The target is a JAB domain-containing protein from Sphingomonas.

Target sequence: MKLAISSCVIELVQSASKQARPNEACGLLFGTTDRIGRATIAANVAPDPRRHFEIDPAALFVALRAERAGGERLAGYWHSHPSGIARPSATDLAMAAPDGRLWLIEADGELTAWRAPASPGDTFRPVDWVID

The binder is a helical minibinder of 94 residues.

Starting sequence: SKEIEKEEKEAEKKLKDLKKQAKQNMKRIKKAQKKIKKYAKEGEKGPEKVEEQSNFIISALRAIVLQYLFILSEFLDIKEKKKEEELRKKLGLN

Backbone model:
């Protein structure tokens, strides 16, 4: 099955990305392997938020611990590229945990989906997706 | 419990993979340091390029530290689960 992404998630990501310009917006994705039903906005705490994103560690810790405790699954992350290129950057690859989680990248209203490397030395793999 | 043992093995694998990634990221940081030396010799555009590489280095180092802290949190959670399981056995629960 293709990955399904809720229209509410798409609208939140696009709106937050537009509002954050010229900075990268970012946040968390919740759902299953096959469907993303909820997203949140997180503070971008990177030293240069125009060119990089770093999700507020407090928000990420809360989400990871909630998942481990049996709560909602943390499916992945999203962020925007004010540059207009909806693809993982070299910085994205360098910063990504080798966790195989989903990354959504927004640029100029376009959304692309990727799987993060599952092991060191791997790269991002594109994921086909549809609006649900 | 078999579920706790599985979680621990998975966390140990994550730690091993993170150590490998940290070595790769240190190589990226070294490349950025070389670029800083090059850009420091450039004219008017040099300072901006140095700042860009410096911010990349800061972000890369912070990412490594945070990823280790996330794994530590996972091991602490596993330790607490083991303590809870042992207490339940002593009290005759489940």
């Amino acid at each position: 099955m293709k990955l399904a992404i809720s229209s509410c998630v798409i609208e939140l990501v696009q709106s937050a990305s537009k509002q954050a310009r010229p900075n990268e917006a970012c946040g968390l994705l919740f759902g299953t392997t096959d469907r993303i039903g909820r997203a949140t906005i997180a503070a971008n705490v990177a030293p240069d938020p125009r060119r990089h994103f770093e999700i507020d560690p407090a928000a990420l810790f809360v989400a990871l611990r909630a998942e481990r405790a049996g709560g909602e699954r943390l499916a992945g992350y999203w962020h925007s590229h004010p540059s207009g290129i909806a693809r993982p950057s070299a910085t994205d690859l360098a910063m990504a945990a080798p966790d195989g989680r989903l990354w959504l990248i927004e640029a100029d209203g376009e959304l692309t989906a990727w799987r993060a490397p599952a092991s060191p030395g791997d790269t991002f793999r594109p994921v086909d997706w549809v609006i649900d | 419990s078999k579920e706790i043992e599985k979680e621990e093995k998975e966390a140990e694998k994550k730690l091993k993979d993170l150590k490998k990634q940290a070595k790769q990221n240190m190589k990226r940081i070294k490349k950025a340091q070389k670029k800083i030396k090059k850009y420091a010799k450039e004219g008017e555009k040099g300072p901006e390029k140095v700042e860009e590489q410096s911010n990349f280095i800061i972000s890369a180092l912070r990412a490594i530290v945070l990823q280790y802290l996330f794994i530590l949190s996972e091991f602490l959670d596993i330790k607490e689960k083991k303590k809870e399981e042992e207490l339940r056995k002593k009290l005759g629960l489940n």

The site on the target includes two helical stretches, one bearing Phe61, Leu64, Arg65 and Arg68, the other Thr91, Ala94 and Met95. Loops add Pro47, Arg51, His52, Glu54 and Pro120, among others. All structures and outcomes here are computed predictions, and none has been measured. Each round makes one or two replacements in the incumbent, the best design so far.

## Round 1

What happens when F56D and E74K are made together in the binder's second helix?

Prediction: The pair is strongly deleterious, and the starting design remains the incumbent. Binder Phe56 originally lies against target Thr91, Ala94 and Met95, and binder Glu74 against target Arg68. The variant cannot be placed reliably. A carboxylate on a largely nonpolar patch and a lysine beside an arginine could each be responsible.

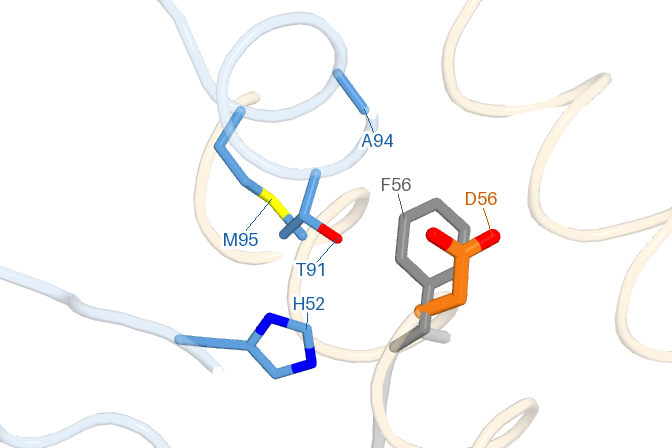
F56D is overlaid on the earlier pose near target Thr91, Ala94 and Met95, with the old side chain gray, the new one orange and target residues blue. Dashes in these pictures mark polar contacts in a single prediction; the text follows the consensus of the predictions, so the two can differ.

## Round 2

How does the binder fare with D17E in its first helix and L69D in its second?

Prediction: It ranks far worse, with no dependable docked structure. In the incumbent, Asp17 meets target Pro120 and Leu69 grazes target Phe61. Turning a hydrophobic leucine into a charged residue is the harsher change and may disturb the binder's fold, but neither replacement is tested alone.

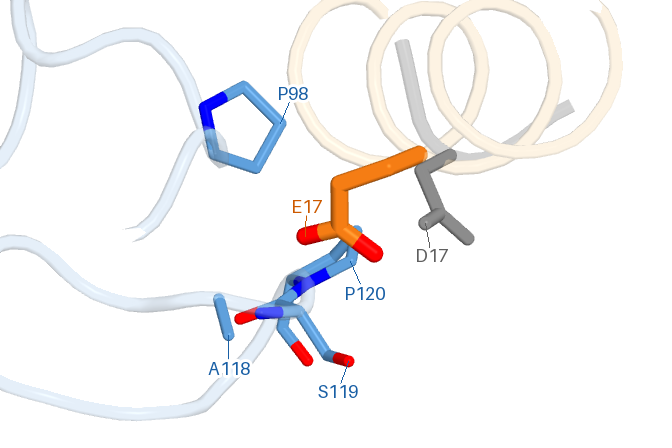
D17E is overlaid on the earlier pose near target Pro98 and Pro120.

## Round 3

What does S59M do in the second helix?

Prediction: The variant ranks far better and becomes the incumbent. Serine touches only target Met95, whereas methionine also reaches target Pro47 and His52. Its long, flexible, nonpolar chain probably fills space between the target's loop and helix. That apparently outweighs losses elsewhere, including the hydrogen bond from binder Arg62 to the backbone of target Val45.

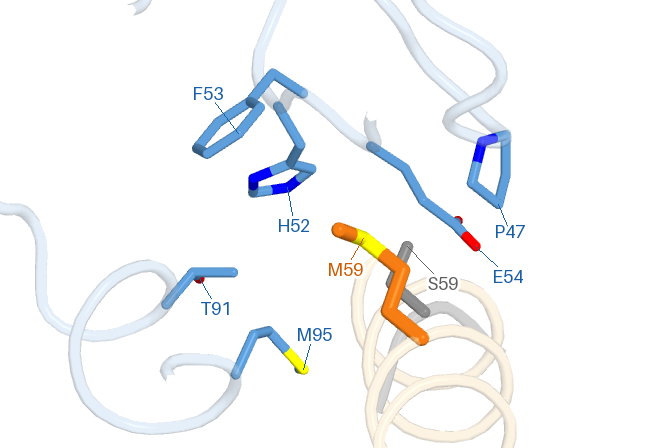
S59M is shown with target Pro47, His52 and Met95.

## Round 4

At the same position, how does M59Q compare?

Prediction: The modelled interaction gets weaker, so Met59 stays. Glutamine keeps contact with target Met95 and hydrogen bonds to the backbone of target Phe53, but gives up target Pro47 and His52. Since the side chains are similar in length, a polar amide seems a poor exchange for nonpolar packing here.

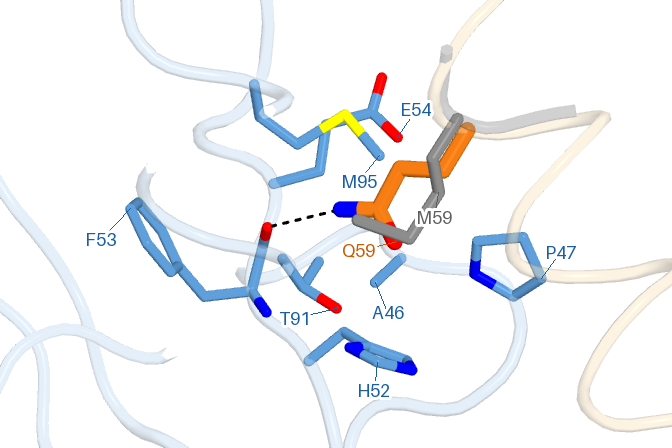
M59Q is shown with target Pro47, His52, Phe53 and Met95.

## Round 5

What follows from I58V, one position earlier in the helix?

Prediction: The replacement is neutral and is not kept. Both isoleucine and valine only brush target Pro47, which may be why one carbon fewer matters little.

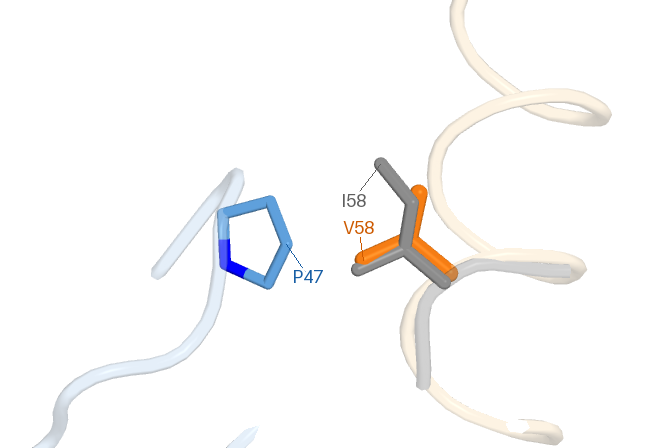
I58V appears beside target Pro47.

## Round 6

How does R28F in the first helix affect the ranking?

Prediction: The variant ranks lower, and the binder keeps Arg28. Either side chain rests on target Ala94, but elsewhere binder Gln24 loses target Pro120 and binder Gln67 loses its hydrogen bond to the backbone of target Met95. A rigid ring may shift the binder where a flexible arginine can adapt.

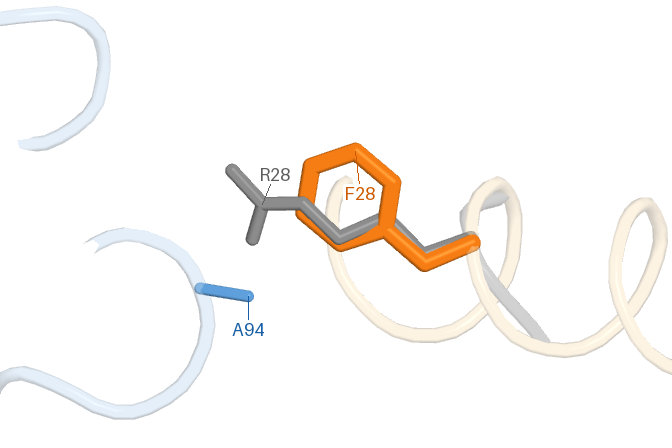
R28F appears beside target Ala94.

## Round 7

What is the effect of F70Y in the second helix?

Prediction: The variant ranks about level, leaving the incumbent in place. Both rings lie against target Leu60, Phe61 and Leu64. The added hydroxyl makes no hydrogen bond to the target and seems merely tolerated on this hydrophobic patch.

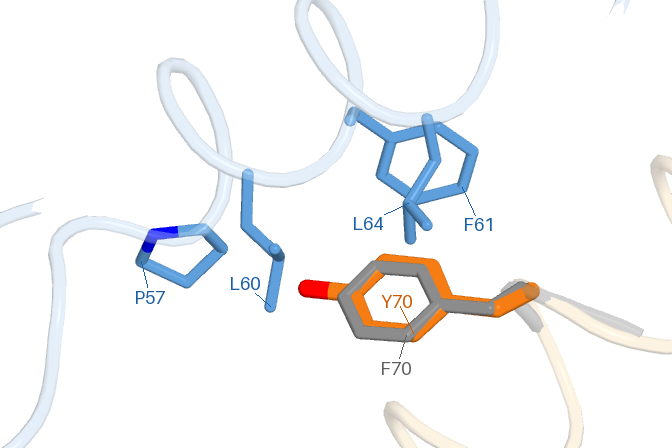
F70Y is drawn with target Leu60, Phe61 and Leu64.

## Round 8

How does the design respond to E52D, earlier in the second helix?

Prediction: This replacement is neutral, so Glu52 is retained. Glutamate forms a salt bridge with target Arg51, while the shorter aspartate hardly reaches target Arg51 and His52. The bridge evidently contributes little, as is common for charge pairs exposed to water.

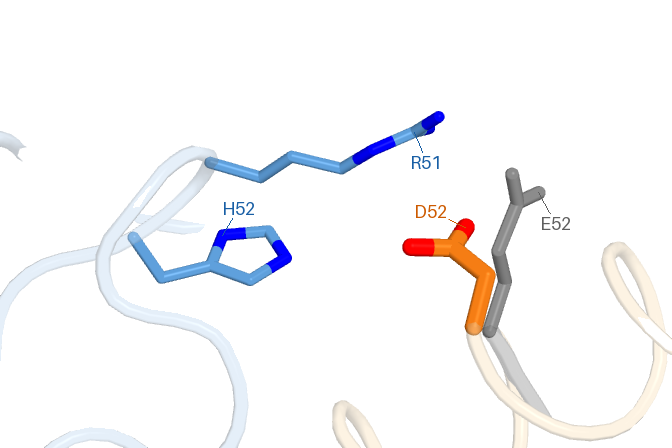
E52D is drawn with target Arg51 and His52.

## Round 9

What happens when F56V and R62H are combined in the second helix?

Prediction: The variant underperforms badly in silico and is dropped. In the incumbent, Phe56 covers target Ala94 and Met95, and Arg62 forms a salt bridge with target Glu54. No trustworthy arrangement emerges for the variant. Valine offers less nonpolar surface, and histidine is shorter than arginine and mostly uncharged, so either could account for the decline.

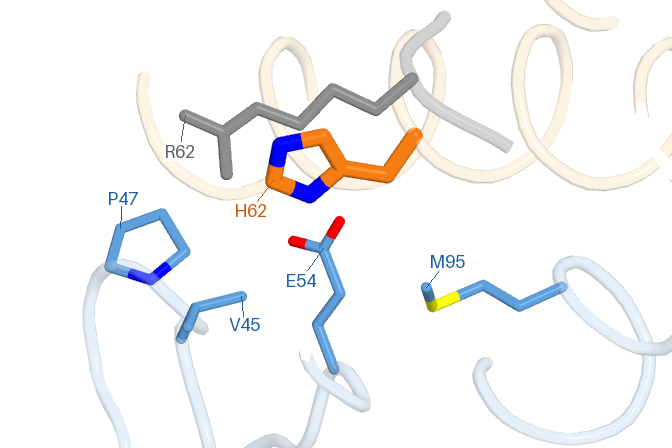
R62H is shown with target Val45, Pro47, Glu54 and Met95.

## Round 10

Where does M59Y, in the second helix, rank?

Prediction: It ranks far lower, and Met59 stays. Tyrosine keeps methionine's target partners, adds target Phe53 and Thr91, and hydrogen bonds to the Phe53 backbone. However, binder Phe56 loses target Ala94 and binder Ala63 loses target Met95. The bulky ring may wedge its neighbours away, so extra contacts at one position need not improve the whole interface.

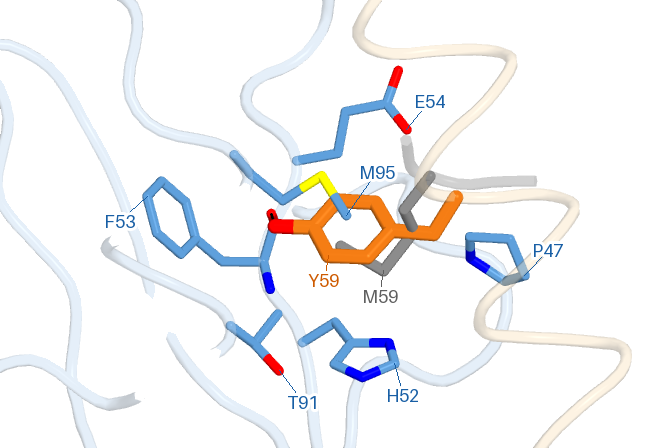
M59Y is shown among target Pro47, His52, Phe53, Thr91 and Met95.

## Round 11

What does Q67H do, farther along the second helix?

Prediction: The replacement is beneficial and joins Met59 in the new incumbent. Glutamine touches target Ala97 and hydrogen bonds to the backbone of target Met95. In this model, histidine keeps only the Ala97 contact. Its flat ring may fit that surface better, but the contacts do not explain the gain.

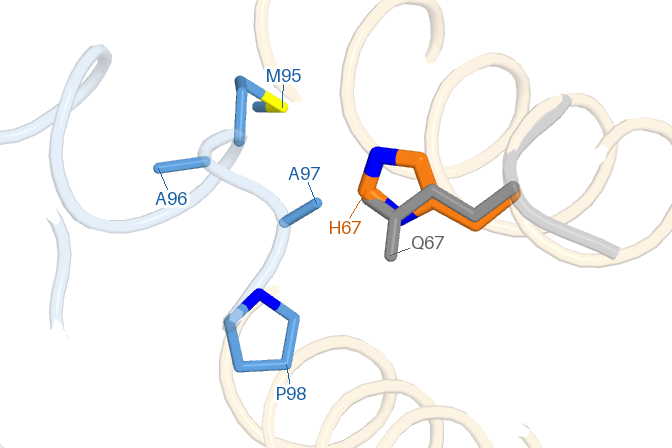
Q67H appears with target Met95, Ala96, Ala97 and Pro98.

## Round 12

How do N55G and F70L fare together in the second helix?

Prediction: The variant outperforms the incumbent in silico, and both replacements are carried forward. Binder Asn55 rests on target Pro47, whereas glycine only skims target His52. Binder Leu70 keeps the phenylalanine's contacts with target Phe61 and Leu64 but loses Leu60.

Elsewhere, binder Gln24 gains a hydrogen bond to the backbone of target Gly121, while binder Ile58 and Met59 leave target Pro47. The binder may settle a little differently, and neither replacement can be credited alone.

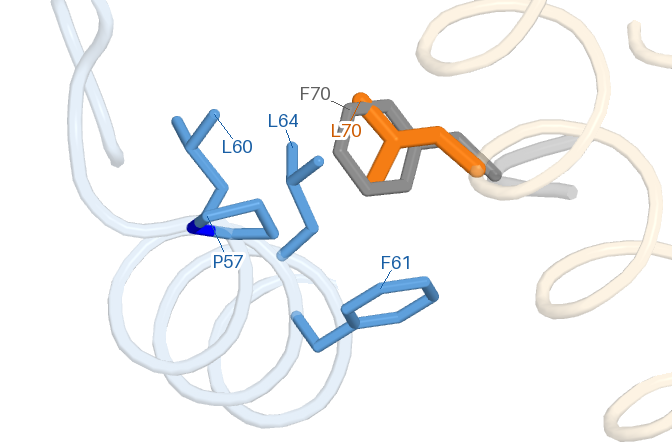
F70L appears with target Leu60, Phe61 and Leu64.

## Round 13

What comes of pairing G55S with D77W in the same helix?

Prediction: The pair is neutral, and the incumbent stands. Binder Ser55 makes a hydrogen bond to target His52, which glycine scarcely meets. Binder Trp77 leans on target Arg68 but forfeits aspartate's salt bridges with target Arg65 and Arg68. A gain may offset a loss, or both effects may be small.

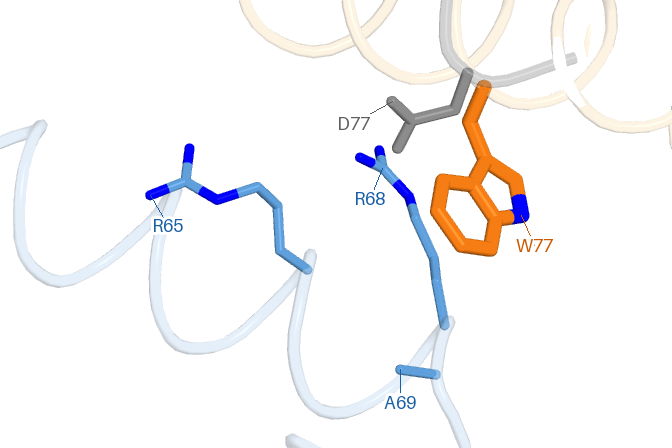
D77W is drawn with target Arg65, Arg68 and Ala69.

## Round 14

How does E48P, early in the second helix, compare?

Prediction: It ranks about the same and is not adopted. Glutamate has only marginal contact with target Arg51, and proline has no consistent target partner. Proline often disrupts helices, but is probably tolerated here because it sits near the start of one.

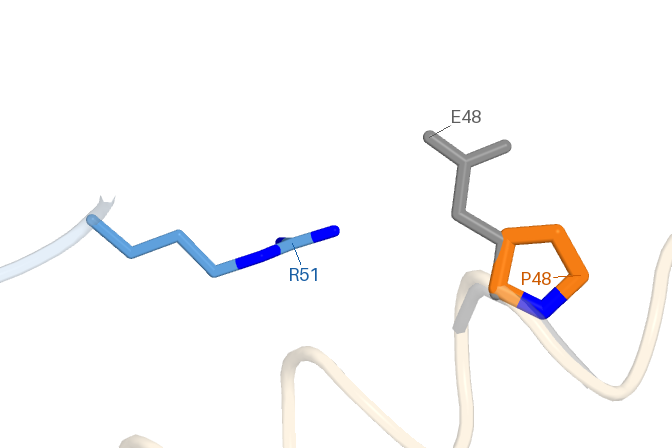
E48P is drawn with target Arg51.

## Round 15

What is the effect of E74R in the second helix?

Prediction: The modelled interaction gets weaker, so Glu74 remains. Both side chains lie against target Arg68, but the replacement puts a positive charge beside it. Repulsion is a likely explanation, and a new hydrogen bond from binder Lys14 to the backbone of target Pro98 does not make up the difference.

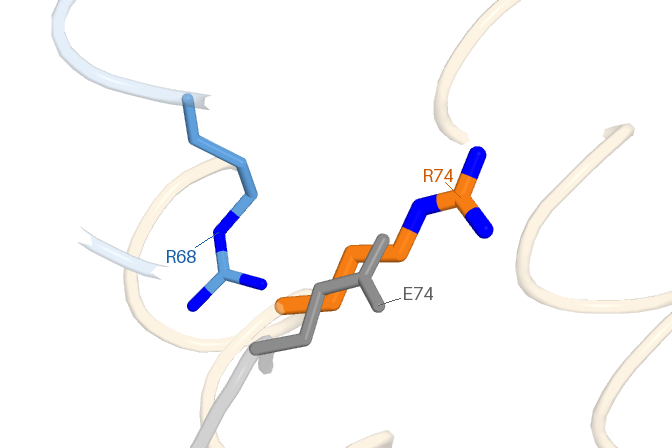
E74R is shown beside target Arg68.

## Round 16

What does Q21W do in the first helix?

Prediction: The replacement is neutral, and the incumbent is unchanged. Tryptophan preserves glutamine's hydrogen bond to the backbone of target Ala96 and spreads across target Met95 through Pro98. Meanwhile, binder Glu51 loses its salt bridge with target Arg51, and binder His67 loses a hydrogen bond it makes in the incumbent to the backbone of target Met95. These changes may cancel.

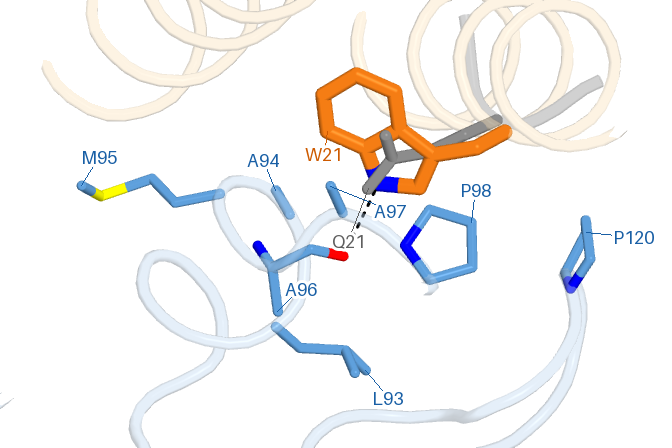
Q21W is shown with target Met95, Ala96, Ala97 and Pro98.

## What the target wants

The best design comes from round 12. It carries N55G, S59M, Q67H and F70L, ranks far better than the start, and has a confidently predicted interface.

Final sequence: SKEIEKEEKEAEKKLKDLKKQAKQNMKRIKKAQKKIKKYAKEGEKGPEKVEEQSGFIIMALRAIVLHYLLILSEFLDIKEKKKEEELRKKLGLN

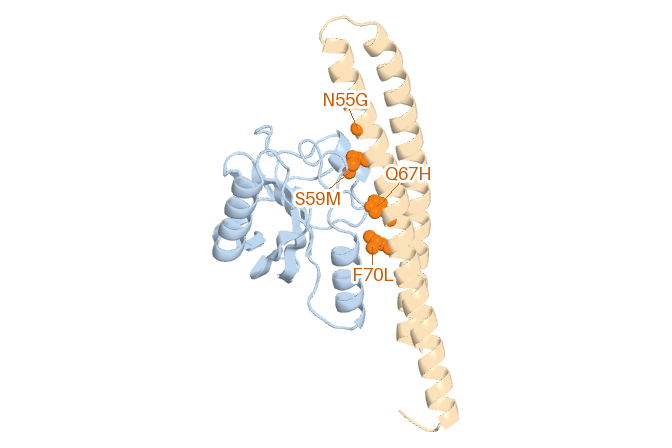
The final complex has the target in pale blue and the binder in pale orange, with side chains that differ from the start as orange spheres.

The predictions favor a nonpolar centre on the binder's second helix. The clearest preference is for methionine at position 59, which ends up among target Ala46, His52, Thr91 and Met95 and outranks serine, glutamine and tyrosine. Nearby, binder Phe56 covers target Ala90, Thr91 and Ala94. Histidine is favored over glutamine at binder position 67, beside target Ala97. Against target Phe61 and Leu64, binder position 70 accepts an aromatic ring or leucine, with leucine ranking higher in combination with Gly55.

Around that centre, the favored design matches charges: binder Arg62 with target Glu54, and binder Glu74 and Asp77 with the target's Arg65 and Arg68 patch. Its first helix reaches target Ala94, Ala96, Pro120 and Gly121 through polar side chains. Binder positions 21, 48, 52 and 58 tolerate the replacements tried.

The predictions argue against a small, polar or bulky aromatic side chain at binder position 59, phenylalanine at 28 and positive charge at 74. Replacing binder Phe56 or Arg62, or putting a charge at 69, also looks risky, although that evidence comes only from paired replacements.